# Shaping a minibinder against a death-on-curing family toxin

The target is a type II toxin-antitoxin system death-on-curing family toxin from Micromonospora endophytica, or possibly one domain of it: MAKVRDAGILVAAATRPHAHLVGRAVYPTALDKAAALLHGLMMWRPLDLWNAGLAWAAMRVFLSRSGLTFSMPAKERMALTDALTSGEVNSVEELAVRLSPYLEMSS

The starting design is a 79-residue minibinder: MSREAMEKVAVFAEAFGDEELARLLRRALRGGGVSKDELRRALRRFIRKVEESEDIPRPRDKRQLVSTLRSMLSEVESS

Folding the sequences together gives this model.
Amino acid sequence: MAKVRDAGILVAAATRPHAHLVGRAVYPTALDKAAALLHGLMMWRPLDLWNAGLAWAAMRVFLSRSGLTFSMPAKERMALTDALTSGEVNSVEELAVRLSPYLEMSS
Amino acid sequence: MSREAMEKVAVFAEAFGDEELARLLRRALRGGGVSKDELRRALRRFIRKVEESEDIPRPRDKRQLVSTLRSMLSEVESS
């Protein structure tokens, strides 16, 4: 059964998109911010189970609130999830590249 | 409903952008009174949202979340 393993990790993942370093946004675009949110929730594992579903939902809603529709199907999300957990994709920058084909401006 | 189940579902409701369900569960977690009718309707709506979503990539995880939500709904309806 899924439960909150560490609320501090939830807060850290939720605030990551708006991080600044030396006065500059670390994740300057909505896509970069969404990728950072997805990556943190998936990899830092605030829940004991279902962190991938949490991460994808939060990221999609973040993009939606930024005026972007995200269209990656569940099967492809599963493949990308596996790539992240295996280390094949190991940076927020590369993750953002993998997400970009599935973004559209909301109508 | 168990506090643990309410906490889990509140986190998911927030992640899915379902503010109504998230608010109801946060109120219940703080010991506040919550309308059974509001909670029932919010849970039913959220179940449909989860079932229709691509957000939960592993089918087993989706089935398990839906099962948890339906169990909570059953508890509300029986009390």
């Amino acid at each position: 059964m899924a439960k909150v393993r560490d609320a501090g990790i939830l807060v850290a993942a939720a605030t990551r998109p708006h991080a600044h370093l030396v006065g500059r946004a670390v994740y300057p675009t909505a896509l970069d911010k969404a990728a950072a949110l997805l990556h943190g929730l998936m990899m830092w594992r605030p829940l004991d189970l279902w962190n991938a579903g949490l991460a994808w939902a939060a990221m999609r809603v973040f993009l939606s609130r930024s005026g972007l529709t995200f269209s990656m199907p569940a099967k492809e999300r599963m493949a990308l999830t596996d790539a992240l957990t295996s280390g094949e994709v190991n940076s927020v920058e590369e993750l953002a590249v993998r997400l970009s084909p599935y973004l559209e401006m909301s109508s | 409903m168990s506090r643990e189940a309410m906490e889990k579902v509140a986190v998911f409701a927030e992640a899915f952008g379902d503010e109504e369900l998230a608010r109801l569960l946060r109120r219940a977690l703080r010991g506040g009174g919550v309308s059974k009718d509001e909670l029932r309707r919010a849970l039913r709506r959220f179940i449909r949202k989860v079932e229709e979503s691509e957000d939960i990539p592993r089918p087993r995880d989706k089935r398990q979340l839906v099962s948890t939500l339906r169990s909570m709904l059953s508890e509300v309806e029986s009390s």

The site centres on the target's W50 and the helical stretch from N51 to R65. The target's N-terminal residues lie on one side, and A74, R77, M78 and D82 on the other. The binder meets this surface mainly with helix 1, a loop spanning positions 54 to 58, and helix 4.

Every structure here is computed, and every gain, loss or lack of change is an estimate rather than a measurement. Mutations are in the binder, and each design is compared with its parent, the best design so far.

## The binder's loop and the target's W50

Say we engineer D55F, P57K and D61Y into the binder: is the prediction gain, loss or no real change in binding? A large predicted loss, and the parent stays. There, binder D55 forms salt bridges with target R60 and R77, P57 rests against target W56, R77 and M78, and D61 touches target W50. The new design has no reliable pose. Replacing an acid and adding a lysine near arginines is plausibly unfavorable, but no single mutation can be blamed.

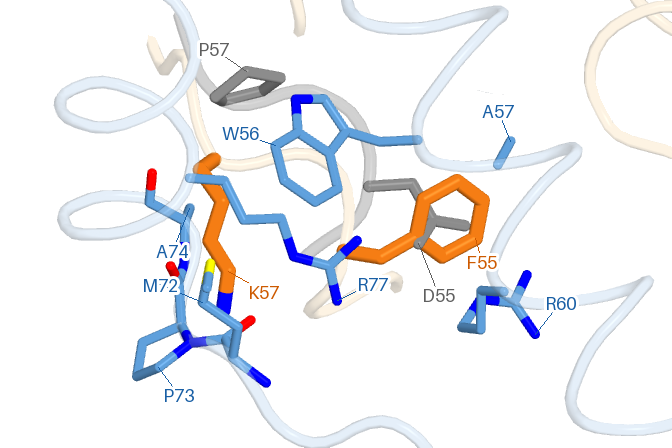
D55F and P57K are laid onto the parent's pose near target W56, R60 and R77, with old side chains gray, new ones orange and target residues blue. The close-ups each come from a single predicted structure, whose polar contacts are dashed; the text counts only contacts that most of the models share.

Is the binder with R58Y predicted to bind more weakly or more strongly? More strongly, in the model, and this design becomes the parent. The arginine touched target M78 and made a salt bridge with D82. Tyrosine keeps a link to D82 through a hydrogen bond while lying against target A52, M78 and T81, and binder P57 now reaches A52 too. A ring with a polar tip seems to suit this partly nonpolar patch.

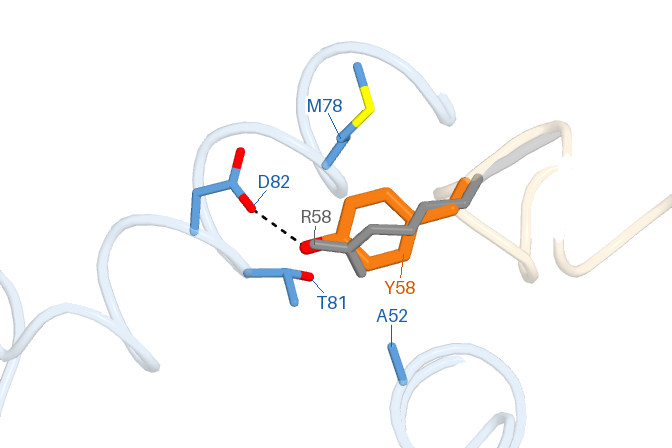
R58Y is shown with target A52, M78, T81 and D82.

Can K8A, D61E and Q64S together be regarded as beneficial for engaging the target? Yes, they are predicted to help, and all are carried forward. Binder D61 only touched target W50, whereas the longer E61 also hydrogen-bonds to the backbone from W50 through G53. Backbone NH groups at the start of a helix are natural partners for a carboxylate. Binder A8 gives up the lysine's hydrogen bond to target A2 but sits against A2 and K3, while S64 keeps a hydrogen bond to W50. The glutamate is an attractive explanation, though this design does not isolate it.

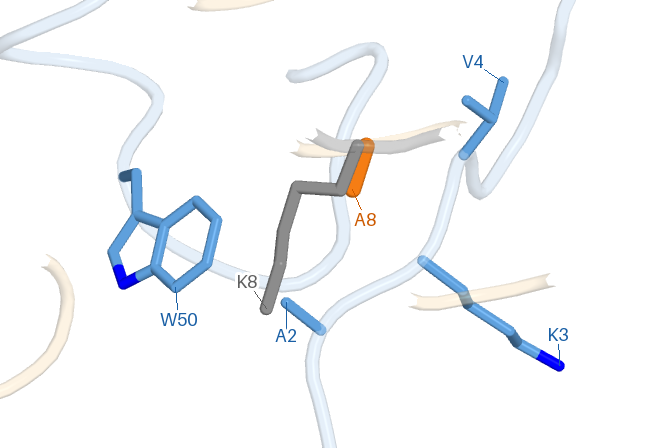
K8A is shown with target A2, K3, V4 and W50.

## Helix 1 and the flanks of the loop

How would you rate E7I, A15T and L65R as a modification? Very harmful, by prediction, so they are dropped. In the parent, binder E7 touches target V4, A15 fits against target A58, and L65 leans on target W50. No dependable complex emerges with the mutations. Threonine may crowd a close fit, or arginine may disrupt nonpolar packing, but their effects cannot be separated.

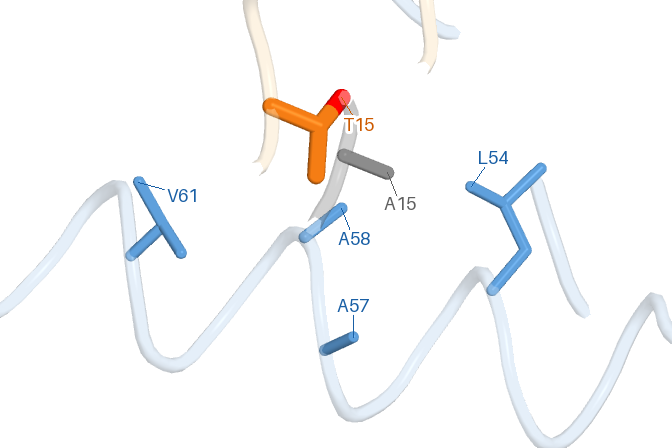
A15T is shown with target L54, A57, A58 and V61.

Suppose we introduce E54K: should we expect gain, loss or no real change? Loss is predicted, and the glutamate stays. Binder E54 hydrogen-bonds to the backbone of target A74, and its own backbone bonds to target R77. Lysine retains only the latter. Exchanging a negative charge for a positive one beside an arginine probably contributes.

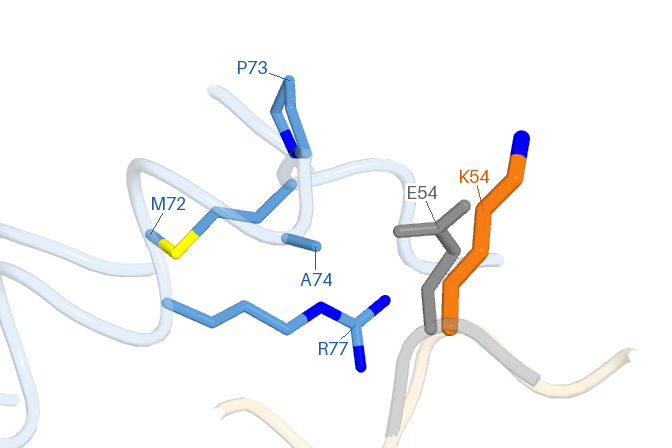
E54K is shown with target M72, P73, A74 and R77.

Weaker or stronger: the binder with E61M? Much weaker, according to the prediction, so the parent stands. Methionine has no carboxylate to take over the glutamate's hydrogen bonds to the target backbone at W50 to G53, and the design finds no convincing pose. Since this is the only mutation, it suggests that those bonds anchor the interface.

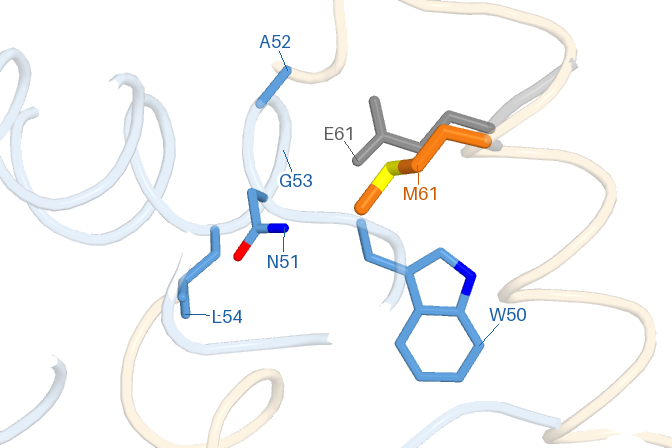
E61M is laid onto the parent's pose beside target W50, N51, A52 and G53.

Do V11W, A15M and G17M count as beneficial for target engagement? No, they are predicted to be strongly detrimental and are discarded. Binder W11 touches target L10 as valine did, M15 adds target L54 to its contact with A58, and M17 packs against target V61 and R65, which glycine only grazed. Meanwhile, binder E54 loses its bond to target A74, and D55 its contact with target W56. The added bulk may push the loop out of place.

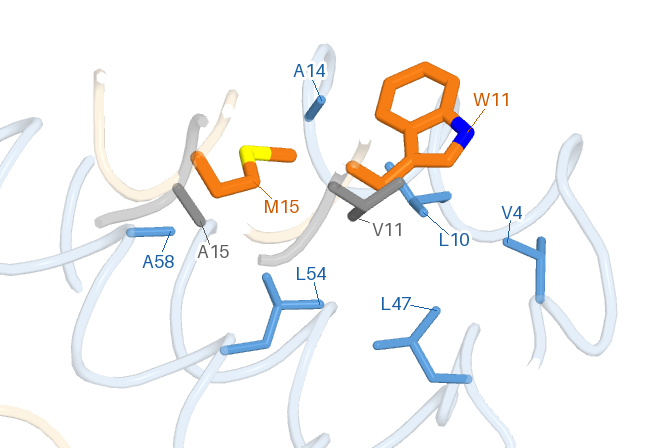
A15M and V11W are shown with target V4, L10, L47, L54 and A58.

## The loop and helix 4

What rating would you give E7D, E54I and Y58F? Very harmful, the model suggests, and none is kept. Binder D7 still touches target V4. I54 packs against target R77 and keeps its backbone bond, but loses the bond to A74. F58 preserves the ring's contacts with target A52, M78 and T81, yet lacks the hydroxyl that reached D82. Removing polar groups from both ends of the loop is a likely cause, though their shares are unknown.

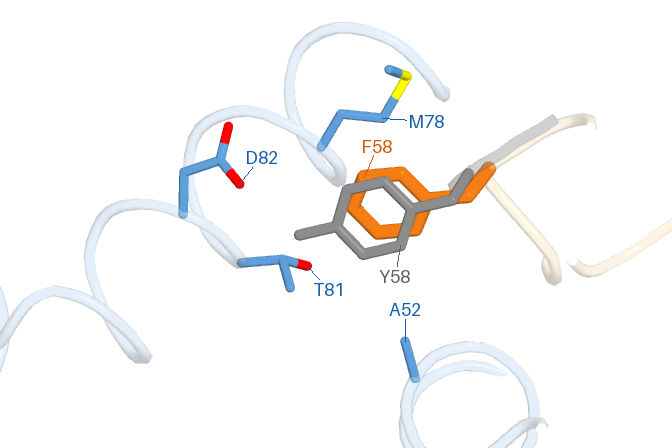
Y58F is shown with target A52, M78, T81 and D82.

If we build in L65Q, does predicted binding gain, lose or hold steady? It loses, in the computation, so leucine remains. Glutamine still touches target W50, but an amide is probably a poorer partner for the indole ring. Contacts along helix 1 also shift: binder V9 leaves W50, and both it and A8 now touch target M1.

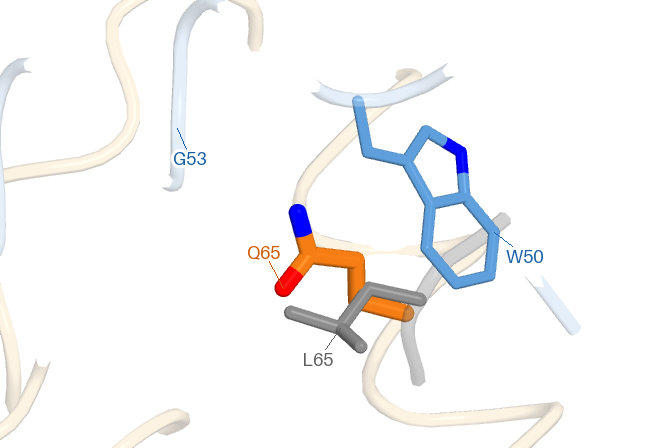
L65Q is shown with target W50 and G53.

Would you expect weaker or stronger binding with E54D, P57E and E61L? Far weaker binding is predicted, and the parent is retained. The design has no trustworthy pose. It shortens the acid that reaches target A74, replaces the proline nestled against target A52, W56, R77 and M78, and removes the carboxylate at binder position 61. That last change echoes E61M, although the others may contribute.

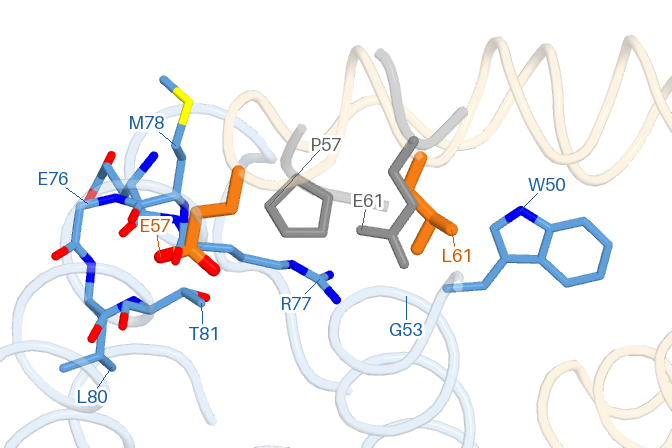
P57E and E61L are laid onto the parent's pose near target W50, G53, R77 and M78.

Can Y58V, E61S and T68V be considered helpful? No, the prediction is a severe setback, and they are left behind. Valine at binder position 58 has neither the ring that covered target M78 nor the hydroxyl for D82. Serine is probably too short to replace the backbone bonds of binder E61, and T68V alters a contact with target W50. With no credible pose, these remain inferences about the combination.

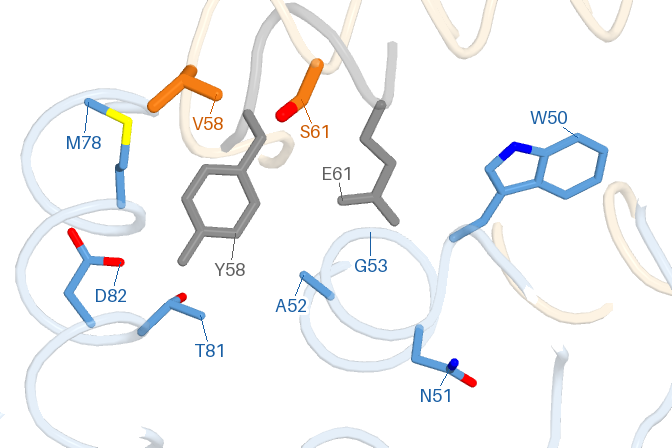
E61S and Y58V are laid onto the parent's pose near target W50 to G53, M78, T81 and D82.

How does E54M rate as a modification? Harmful, as modelled, so glutamate stays. Methionine touches target P73, but the hydrogen bonds to A74 and R77 both disappear. As a neutral side chain also does worse here, the cost of E54K probably reflects losing the acid as well as adding a positive charge.

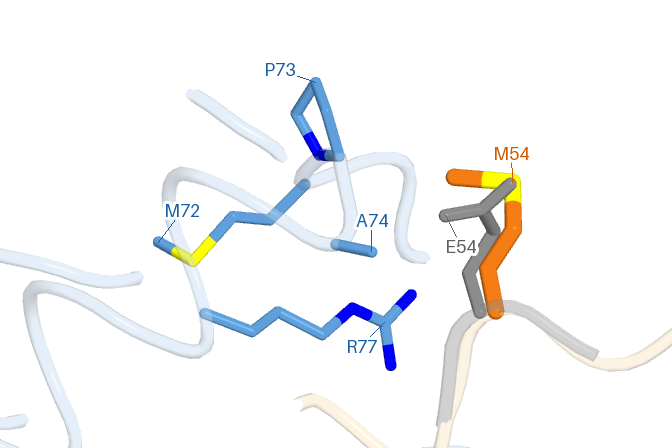
E54M is shown with target M72, P73, A74 and R77.

## The rim and its neighbours

Say we make E19S: is that a gain, a loss or no real change? No real change is predicted, and the parent is kept. Binder E19, in helix 2, forms a salt bridge with target R65, while serine makes no lasting contact. The bridge apparently contributes little, as is common for charge pairs exposed to water.

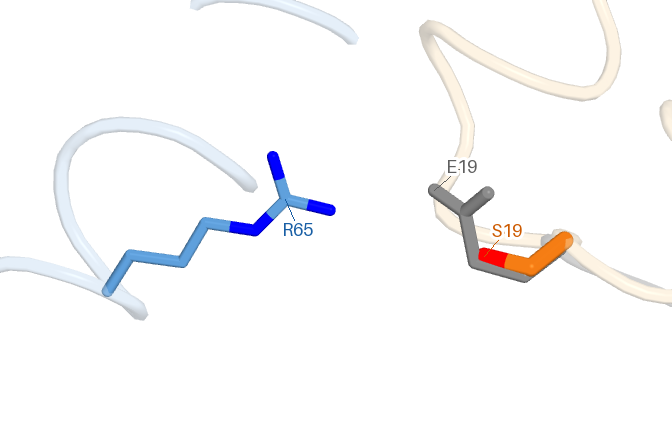
E19S is shown with target R65.

Weaker or stronger: the design carrying E4Q, F12V and R27S? Stronger, by prediction, and it becomes the parent. Binder Q4 touches target K3 as the glutamate did, and position 27 has no persistent target contact in either form. F12 lay against target W50, G53 and L54, whereas V12 only brushes L47, W50 and L54. Binder V11 regains contact with L54. A smaller side chain may let helix 1 settle better, but the contacts do not clearly explain the gain or assign it to one mutation.

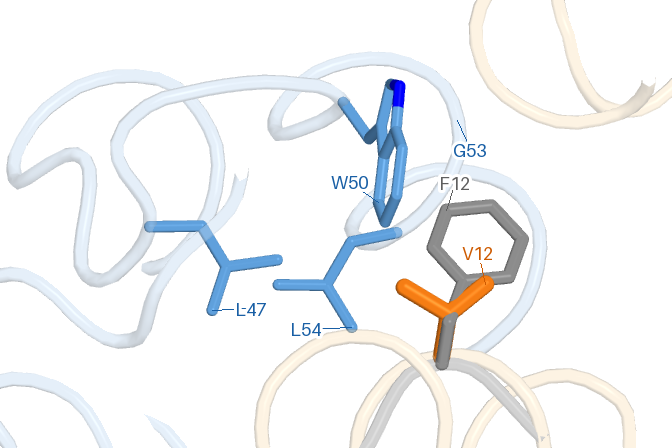
F12V is shown with target L47, W50, G53 and L54.

Are Q4K, E54D and S64H beneficial for engaging the target? No, they are predicted to be inconsequential together and are not adopted. Binder K4 puts a like charge near target K3, while H64 keeps the hydrogen bond to target W50 and adds packing. D54 loses the bond to target A74 but touches P73 and A74 and keeps its backbone bond to R77. Binder E61 loses touch with target A52. Retaining an acid at position 54 may matter more than its exact bond, though opposing effects could be cancelling.

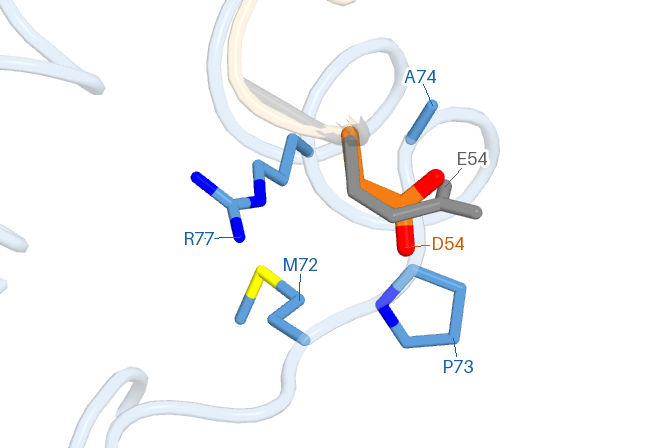
E54D is shown with target M72, P73, A74 and R77.

How would you rate the reversion Q4E? Neutral, in the prediction, so glutamine stays. Either residue touches target K3. Elsewhere, binder E7 gains contact with target V4, and E61 loses its bond to target A52. This suggests that E4Q contributed little to the earlier gain, pointing toward F12V, R27S or both.

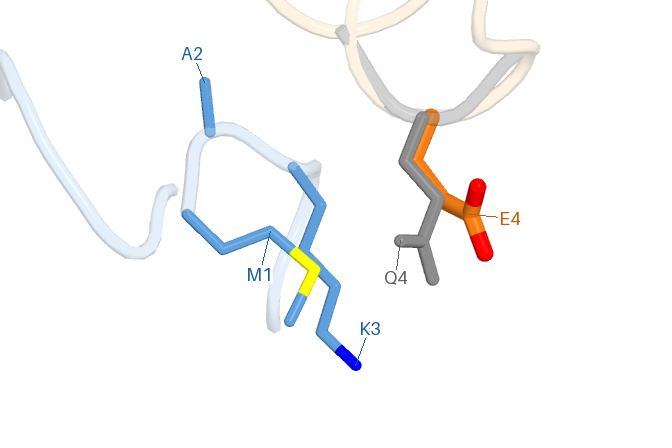
Q4E is shown with target M1, A2 and K3.

Suppose we engineer in E7L, F16P and E61S: gain, loss or no real change? A large loss is predicted, and the parent stands. There, binder E7 only skims target V4, F16 rests on target A57, and E61 bonds to the target backbone at N51 to G53. The new design has no reliable pose. Proline may distort helix 1 and serine probably cannot match the glutamate's bonds, but neither is tested alone.

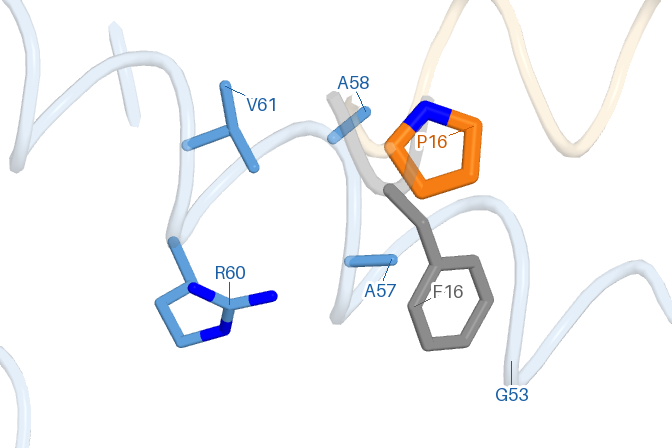
F16P is laid onto the parent's pose near target G53, A57, A58, R60 and V61.

## What this target favors

The best design overall carries E4Q, K8A, F12V, R27S, R58Y, D61E and Q64S. It has a confidently modelled interface and is predicted to bind far better than the starting design.

Its sequence is: MSRQAMEAVAVVAEAFGDEELARLLRSALRGGGVSKDELRRALRRFIRKVEESEDIPYPREKRSLVSTLRSMLSEVESS

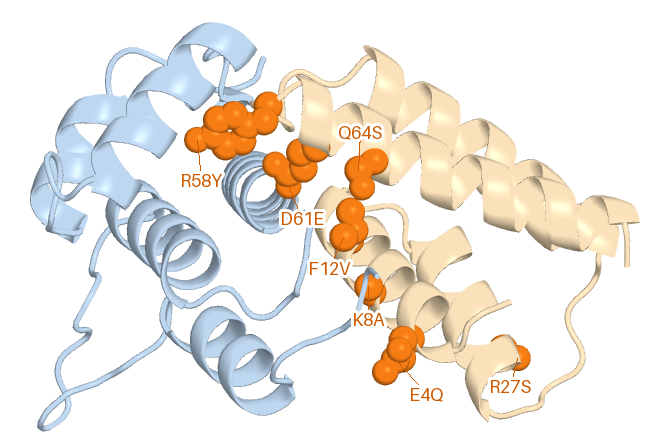
The final complex shows the target in pale blue and the binder in pale orange, with side chains that differ from the start as orange spheres.

The predictions favor glutamate at binder position 61, facing the backbone at the start of the target's N51 helix, and tyrosine at 58, covering target M78 and reaching D82. They favor an acid at binder position 54, near target A74 and R77, and nonpolar leucine at 65 against target W50. Binder D55, paired with target R60 and R77, and P57 beside it also look worth preserving, though they change only in combinations.

Along helix 1, the predictions lean toward modest side chains at binder positions 8, 11, 12 and 15, again on evidence from combined mutations. Binder positions 4 and 19 appear tolerant. The changes to avoid are removing the carboxylate at 61, replacing the acid at 54 with a basic or nonpolar residue, making position 65 polar, and adding bulk along helix 1 merely to touch more of the target.